# Fitting a two-helix minibinder to a MarR family regulator

The target was a MarR family winged helix-turn-helix transcriptional regulator from Clostridiaceae: MEFSMGRNLSFIYRSYHKYMNKVLKDLNVCAGEFPILLALSKREGLGQNELSRVVRMNKSLVSRHIQTLSSKGFINIEQKKESNNKNILSLSSDGKKLIPKIITAKNNWEEEVLKDFTTKEKECFFNMLNKLVDISYNIVQNNT

The starting design was a 65-residue minibinder: SLEDEIAEFNQLLTQYIGLAEILADLKSQGGSPKIRKRIEFAKELMSDIEKEMEEARAYIEALLN

Predicted complex (target, then binder):
């Protein structure tokens, strides 16, 4: 095929990742960390395994990001004896202050990359994107 | 776990190879200012991934020792 979906998706994702790293730098947050903060803003008290599934990151990577975020003072880690070595995670007060700024940065990126599209074009794009997400998930499930 | 660290490294390598293909395609298009800017941006993205791969490699190495 002349068009390579995989390399184009990688380019777009890495461009987004770099943009978020740049705009969040003054907040002491990197692109690998902000999805964890957003997930905890929606559901406090998540266990680490649940967090890994929500953010779609492997457990080792999530564990490293959790430790970094805790050392920066943005999340609280509570280990409960009865949770069988499971950490319970929540945002700190400083972490909560970051959430509106992270959301603004995400919205600004989406606005900038979509600014030249009409409303109809945006609707078509998101409909096709959501369909691809569902199809790709089903392919992985059927092949495992 | 070692399996997780290897999977992370392989995911980064896949992204890196995809960007290397884009870089090669851009270089074949000539030297216009717009193409040169895209070449430099692609190189920056690849450099970011290289740093992440080195970090993943260090975790793999630590688990093997």
């Amino acid at each position: 095929m002349e068009f390579s979906m995989g390399r184009n998706l990688s380019f777009i994702y890495r461009s987004y990742h770099k943009y978020m790293n740049k705009v969040l730098k003054d907040l002491n947050v990197c692109a690998g960390e902000f999805p964890i903060l957003l997930a905890l803003s929606k559901r406090e008290g998540l266990g680490q395994n649940e967090l890994s599934r929500v953010v779609r990151m492997n457990k080792s990577l999530v564990s490293r990001h959790i430790q970094t975020l805790s050392s920066k003072g943005f999340i609280n880690i509570e280990q409960k004896k009865e949770s069988n070595n499971k950490n319970i995670l929540s945002l700190s007060s400083d972490g909560k202050k970051l959430i509106p700024k992270i959301i603004t940065a995400k919205n600004n990126w989406e606005e900038e990359v979509l600014k030249d599209f009409t409303t109809k074009e945006k609707e078509c794009f998101f409909n096709m994107l959501n369909k691809l997400v569902d199809i790709s998930y089903n392919i992985v499930q059927n092949n495992t | 776990s070692l399996e997780d660290e290897i999977a992370e490294f392989n995911q980064l390598l896949t992204q890196y190879i995809g960007l290397a293909e884009i870089l090669a395609d851009l270089k074949s298009q000539g030297g216009s200012p717009k193409i040169r800017k895209r070449i430099e941006f692609a190189k920056e993205l690849m450099s970011d991934i290289e740093k992440e791969m080195e970090e993943a490699r260090a975790y793999i190495e630590a688990l093997l020792n």

The site was mostly helical and rich in positive charge. One target helix presented R7, R14 and K18 around the aromatic ring of F11, while a second patch held N58, S60 and R64. Every structure and outcome here was computed, and none was measured.

## Around target F11 and R14

The first candidate was S1A+E5A+F41V+E52K. Binder S1 had made a backbone hydrogen bond to target S60, binder E5 and E52 had formed salt bridges with target R64 and R14, and binder F41 had rested against target F11, S15 and K18. With these changes, the prediction was for far less avid binding. No reliable bound arrangement emerged. Losing acids and an aromatic ring at a basic, partly hydrophobic site could explain that, though no single change could be blamed.

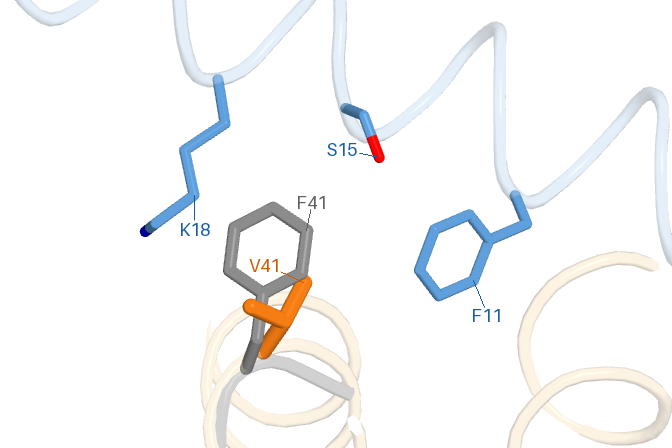
F41V laid onto the earlier pose near target F11, S15 and K18, with the old side chain gray, the new one orange and target residues blue. Dashes in these pictures mark polar contacts in a single prediction; the text follows the consensus of the predictions, so the two can differ.

Q15E altered only the binder glutamine that hydrogen-bonded to target R14. The direction of predicted binding was steeply downward, and the binder could not be placed with confidence. An acid beside arginine looks attractive, but glutamate cannot donate hydrogen bonds as glutamine does and costs more to remove from water, either of which may have mattered.

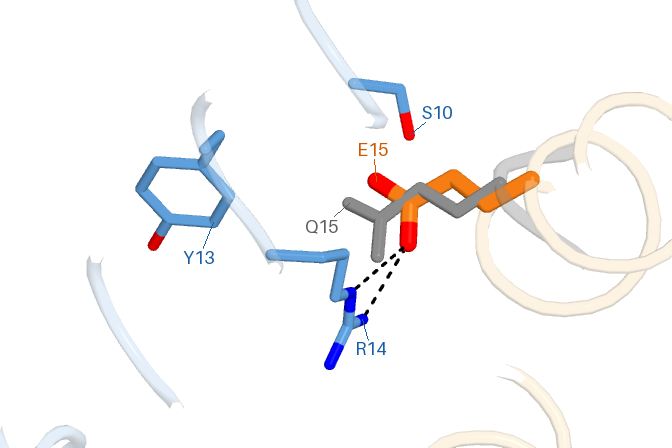
Q15E beside target S10, Y13 and R14.

## The first helix along target R7 and S10

G18D, also made on the starting design, replaced a glycine that only grazed target R7. Basically, it pushed predicted binding upward, and this became the best design so far. The aspartate lay against target R7 and S10 and hydrogen-bonded to the serine. A short acid probably suited this gap because it could reach a hydroxyl while sitting near a positive charge.

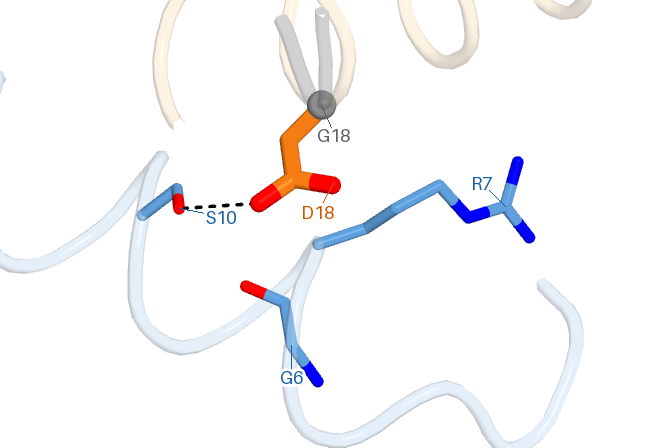
G18D beside target G6, R7 and S10.

Next came Q15F+D18Y+I49W+Y59Q. Binder Q15 and D18 had hydrogen-bonded to target R14 and S10, while binder I49 and Y59 had leaned on target R14 and R64. Carrying these changes, the binder was predicted to bind far worse than the best design so far. It had no dependable pose, perhaps because bulky rings crowded the site and displaced polar partners.

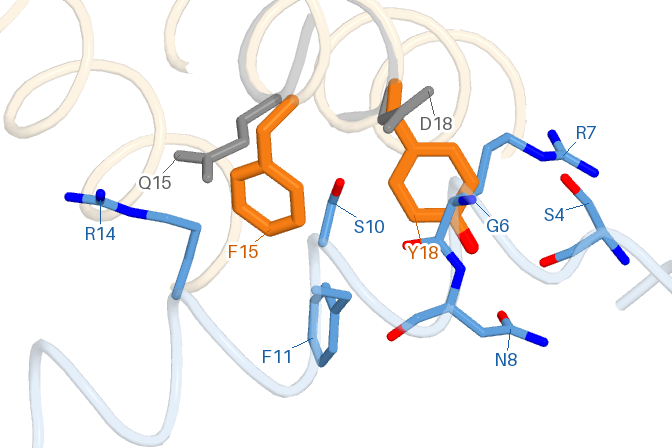
D18Y and Q15F laid onto the earlier pose near target R7, S10, F11 and R14.

D18E+L19V+E21Y changed the aspartate at target S10, a leucine against target F11 and R14, and a glutamate paired with target R7. Applied to this binder, the set was predicted to be detrimental. Binder E18 gained a salt bridge to target R7 but lacked the serine hydrogen bond, and binder Y21 touched that arginine without a charge to offer. Binder V19 scarcely reached target R14. These losses apparently outweighed the gains, which included added packing of binder Q15 against target R14.

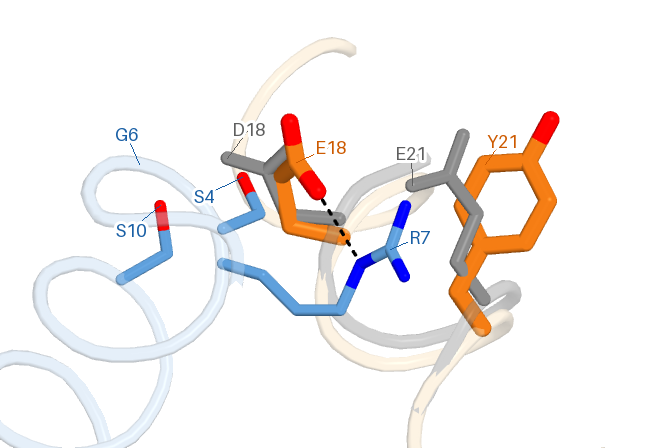
D18E and E21Y beside target G6, R7 and S10.

## Across the central face

In I22D+E44D+I49Y, the original binder I22 had contacted target R7 and F11, E44 had brushed target K18, and I49 had met target R14. The candidate was computed to be strongly affinity-lowering, with no convincing complex. Placing a charge against the ring of target F11 was one plausible cost.

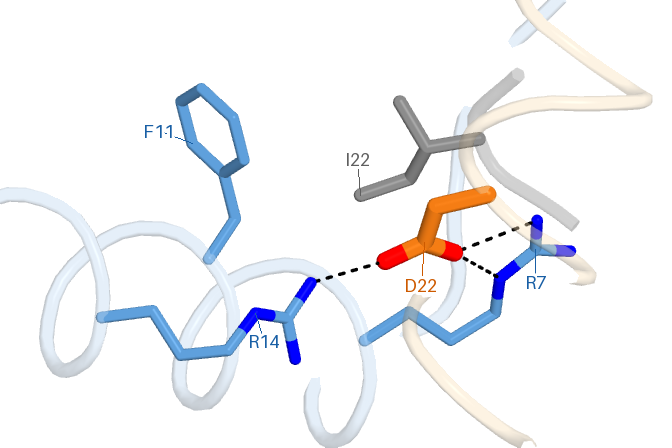
I22D beside target R7, F11 and R14.

Q15E+D18E+I22S+D48E altered the binder's hydrogen-bond partners for target R14 and S10, its isoleucine on target F11, and an aspartate bridged to target K18. With this set, the model suggested, the binder might well bind far less avidly. Its placement was unresolved. Q15E had been very damaging alone, so the result said little about the other changes.

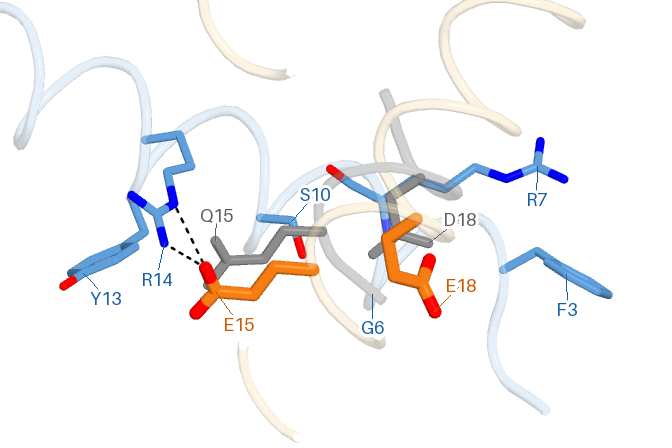
D18E and Q15E near target R7, S10, Y13 and R14.

## From target R64 back to R14

Y59V shortened the binder tyrosine that lay along target R64. In sum, predicted binding went down. Valine made only glancing contact with the arginine, suggesting that the reach and broad face of tyrosine had been useful.

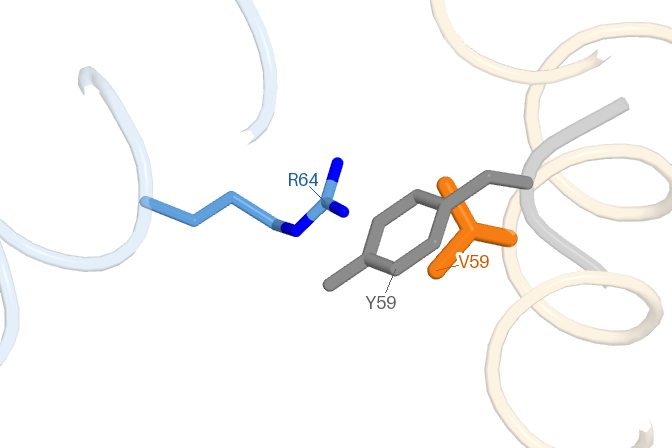
Y59V beside target R64.

L12R+D18W+F41L+E52Q involved both helices. Binder L12 had skimmed target R14, D18 had hydrogen-bonded to target S10, F41 had covered target F11, S15 and K18, and E52 had paired with target R14. Together the changes pushed modelled binding sharply downward. There was no trustworthy pose to inspect, but adding a positive charge and removing a negative one near target R14 probably did harm.

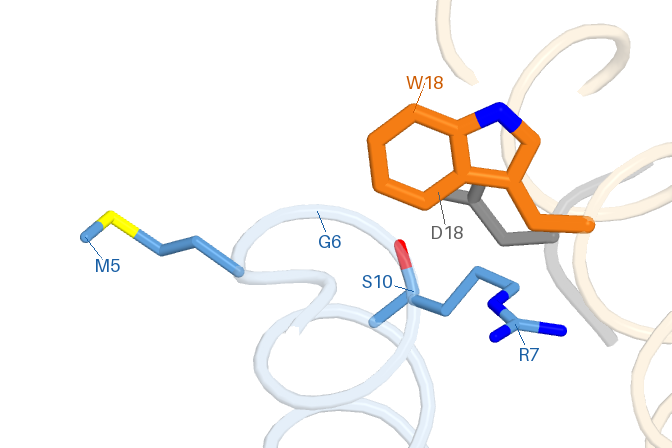
D18W laid onto the earlier pose near target G6, R7 and S10.

E5D+T14G+Q15E+Y59R replaced binder E5 and Y59, both at target R64, along with Q15 at target S10, Y13 and R14, and binder T14, which had no lasting contact. Carrying them, the binder was expected to bind far worse than the best design so far. Binder D5 and E8 formed salt bridges with target R64, as did binder E15 with target R14. However, binder R59 put a positive charge beside target R64, and binder L19 lost its packing against target R14. Extra salt bridges seemingly could not compensate.

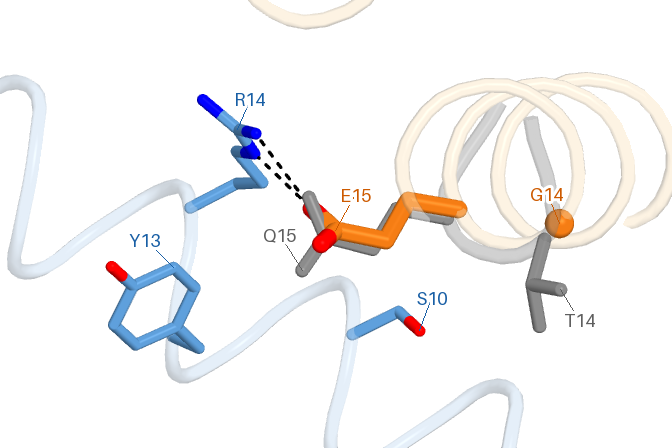
Q15E and T14G near target S10, Y13 and R14.

## Along the first helix

I22R exchanged the binder isoleucine that sat against target R7 and F11. On this binder, it was predicted to be highly detrimental, and no clear binding mode remained. Arginine likely spoiled a hydrophobic contact while repelling target R7. Along with the aspartate and serine candidates, this pointed to a nonpolar preference at binder position 22.

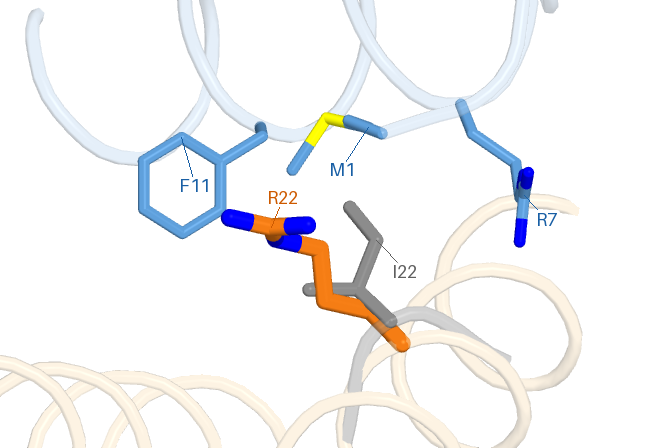
I22R laid onto the earlier pose near target M1, R7 and F11.

E8L+D18L+D48Y removed acids from the binder: E8 had lightly touched target N58 and L61, D18 had hydrogen-bonded to target S10, and D48 had paired with target K18. The prediction classed it as severely affinity-lowering. The complex was too uncertain to read, though stripping negative charge from a face that met a basic surface was a reasonable suspect.

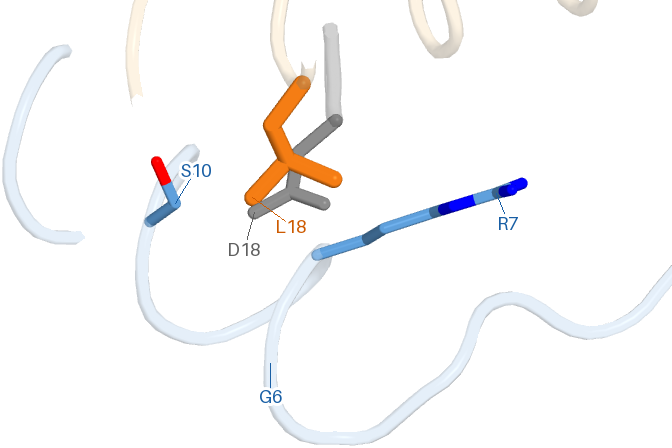
D18L beside target G6, R7 and S10.

Q15Y+E21S+Y59S changed the binder's hydrogen-bond partner for target R14, its salt-bridge partner for target R7 and its ring on target R64. With these, the binder was expected to bind less avidly. Binder Y15 lay against target S10, Y13 and R14 without the hydrogen bond. Target R7 gained a hydrogen bond to binder S21 and a salt bridge to binder D25, but binder S59 held no stable contact. That loss echoed Y59V and may have contributed.

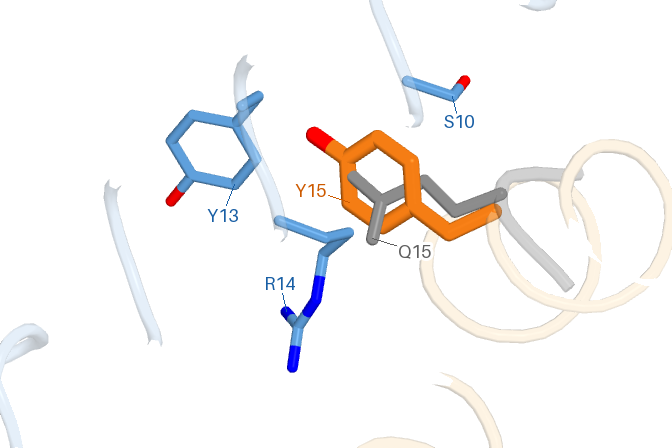
Q15Y beside target S10, Y13 and R14.

E5D+E8Q+L19I was made on a design that still carried only G18D. Binder E5 had bridged to target R64, E8 had grazed target N58 and L61, and L19 had rested on target F11 and R14. The direction of predicted binding was upward, and all three changes were carried forward. Binder D5 kept the salt bridge, Q8 remained peripheral, and I19 packed against target R14. These contacts did not explain the gain.

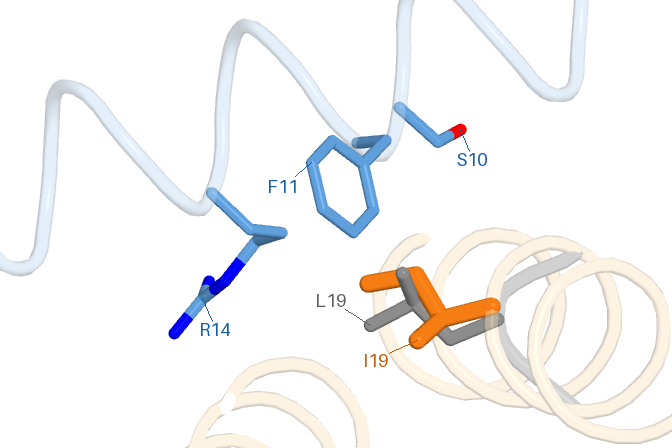
L19I beside target S10, F11 and R14.

Q15E+D18F+D25E+Y59R followed. Binder Q15 had engaged target Y13 and R14, D18 target R7 and S10, D25 target F3, and Y59 target R64. Basically, the set drove computed binding far down. Binder E15 and E25 formed salt bridges with target R14 and R7, but binder F18 offered no hydrogen bond to target S10, and binder I19 lost contact with target R14. Repulsion between binder R59 and target R64 probably added to the cost of Q15E.

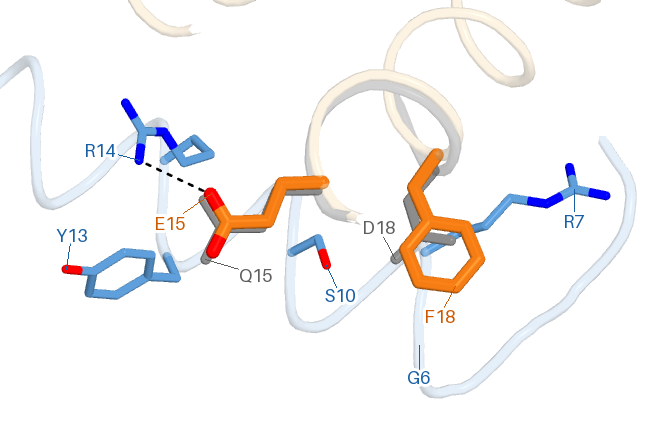
D18F and Q15E near target R7, S10, Y13 and R14.

## The margins of the second helix

R38M+A42S+A56V+A58G changed binder residues that had no persistent contact with the target. Carrying them, the binder was predicted to bind better than the best design so far, and they were kept. Binder S42 just brushed target F11, while the others still made no regular contact. Removing a positive charge or subtly adjusting the helix might have helped, but the contacts left the cause open.

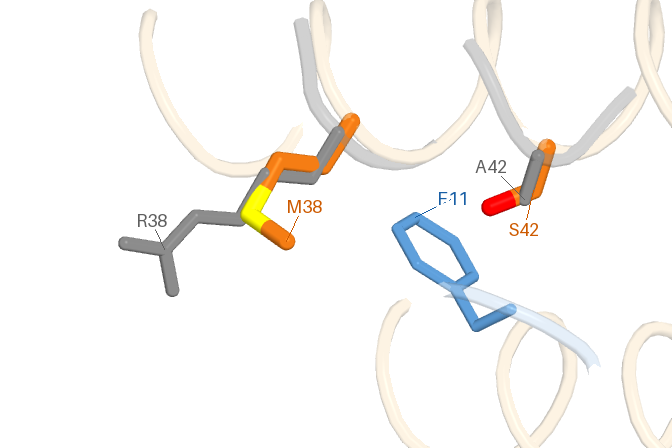
A42S and R38M with target F11.

## The whole interface

The best design overall combined E5D+E8Q+G18D+L19I+R38M+A42S+A56V+A58G. It was predicted to bind far better than the start, with a confidently modelled interface.

Its sequence was: SLEDDIAQFNQLLTQYIDIAEILADLKSQGGSPKIRKMIEFSKELMSDIEKEMEEVRGYIEALLN

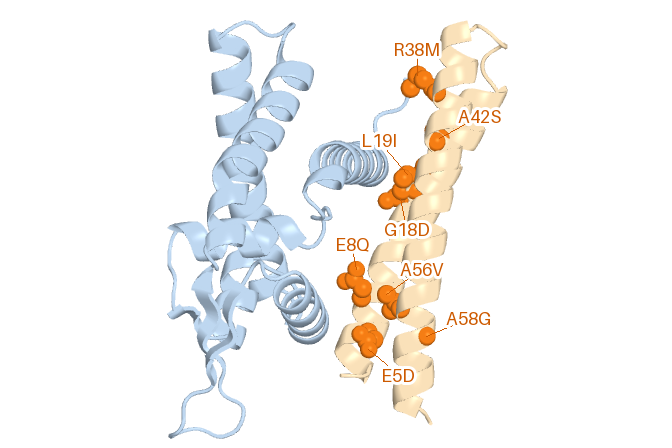
The final complex, with the target pale blue, the binder pale orange and side chains that differ from the start as orange spheres.

The predictions favored a hydrophobic center, with binder I19, I22, F41, L45 and I49 covering target F11 and the long side chains of target R7, R14 and K18. Around it, binder acids D5, E21, D48 and E52 paired with target R64, R7, K18 and R14, respectively, while binder S1 and D4 hydrogen-bonded to target S60. Many of these roles were read from the models without being tested separately.

The clearest preferences, each backed by a single change, were for binder glutamine 15 at target R14, a short aspartate 18 at target S10, nonpolar isoleucine 22 at target F11, and tyrosine 59 along target R64. The predictions argued against glutamate at binder position 15, polar or charged residues at 22, and small or positive residues at 59. Larger residues at binder position 18 also fared poorly, though only ever in combination. Even on this basic surface, the modelled benefit of an acid depended on where it sat.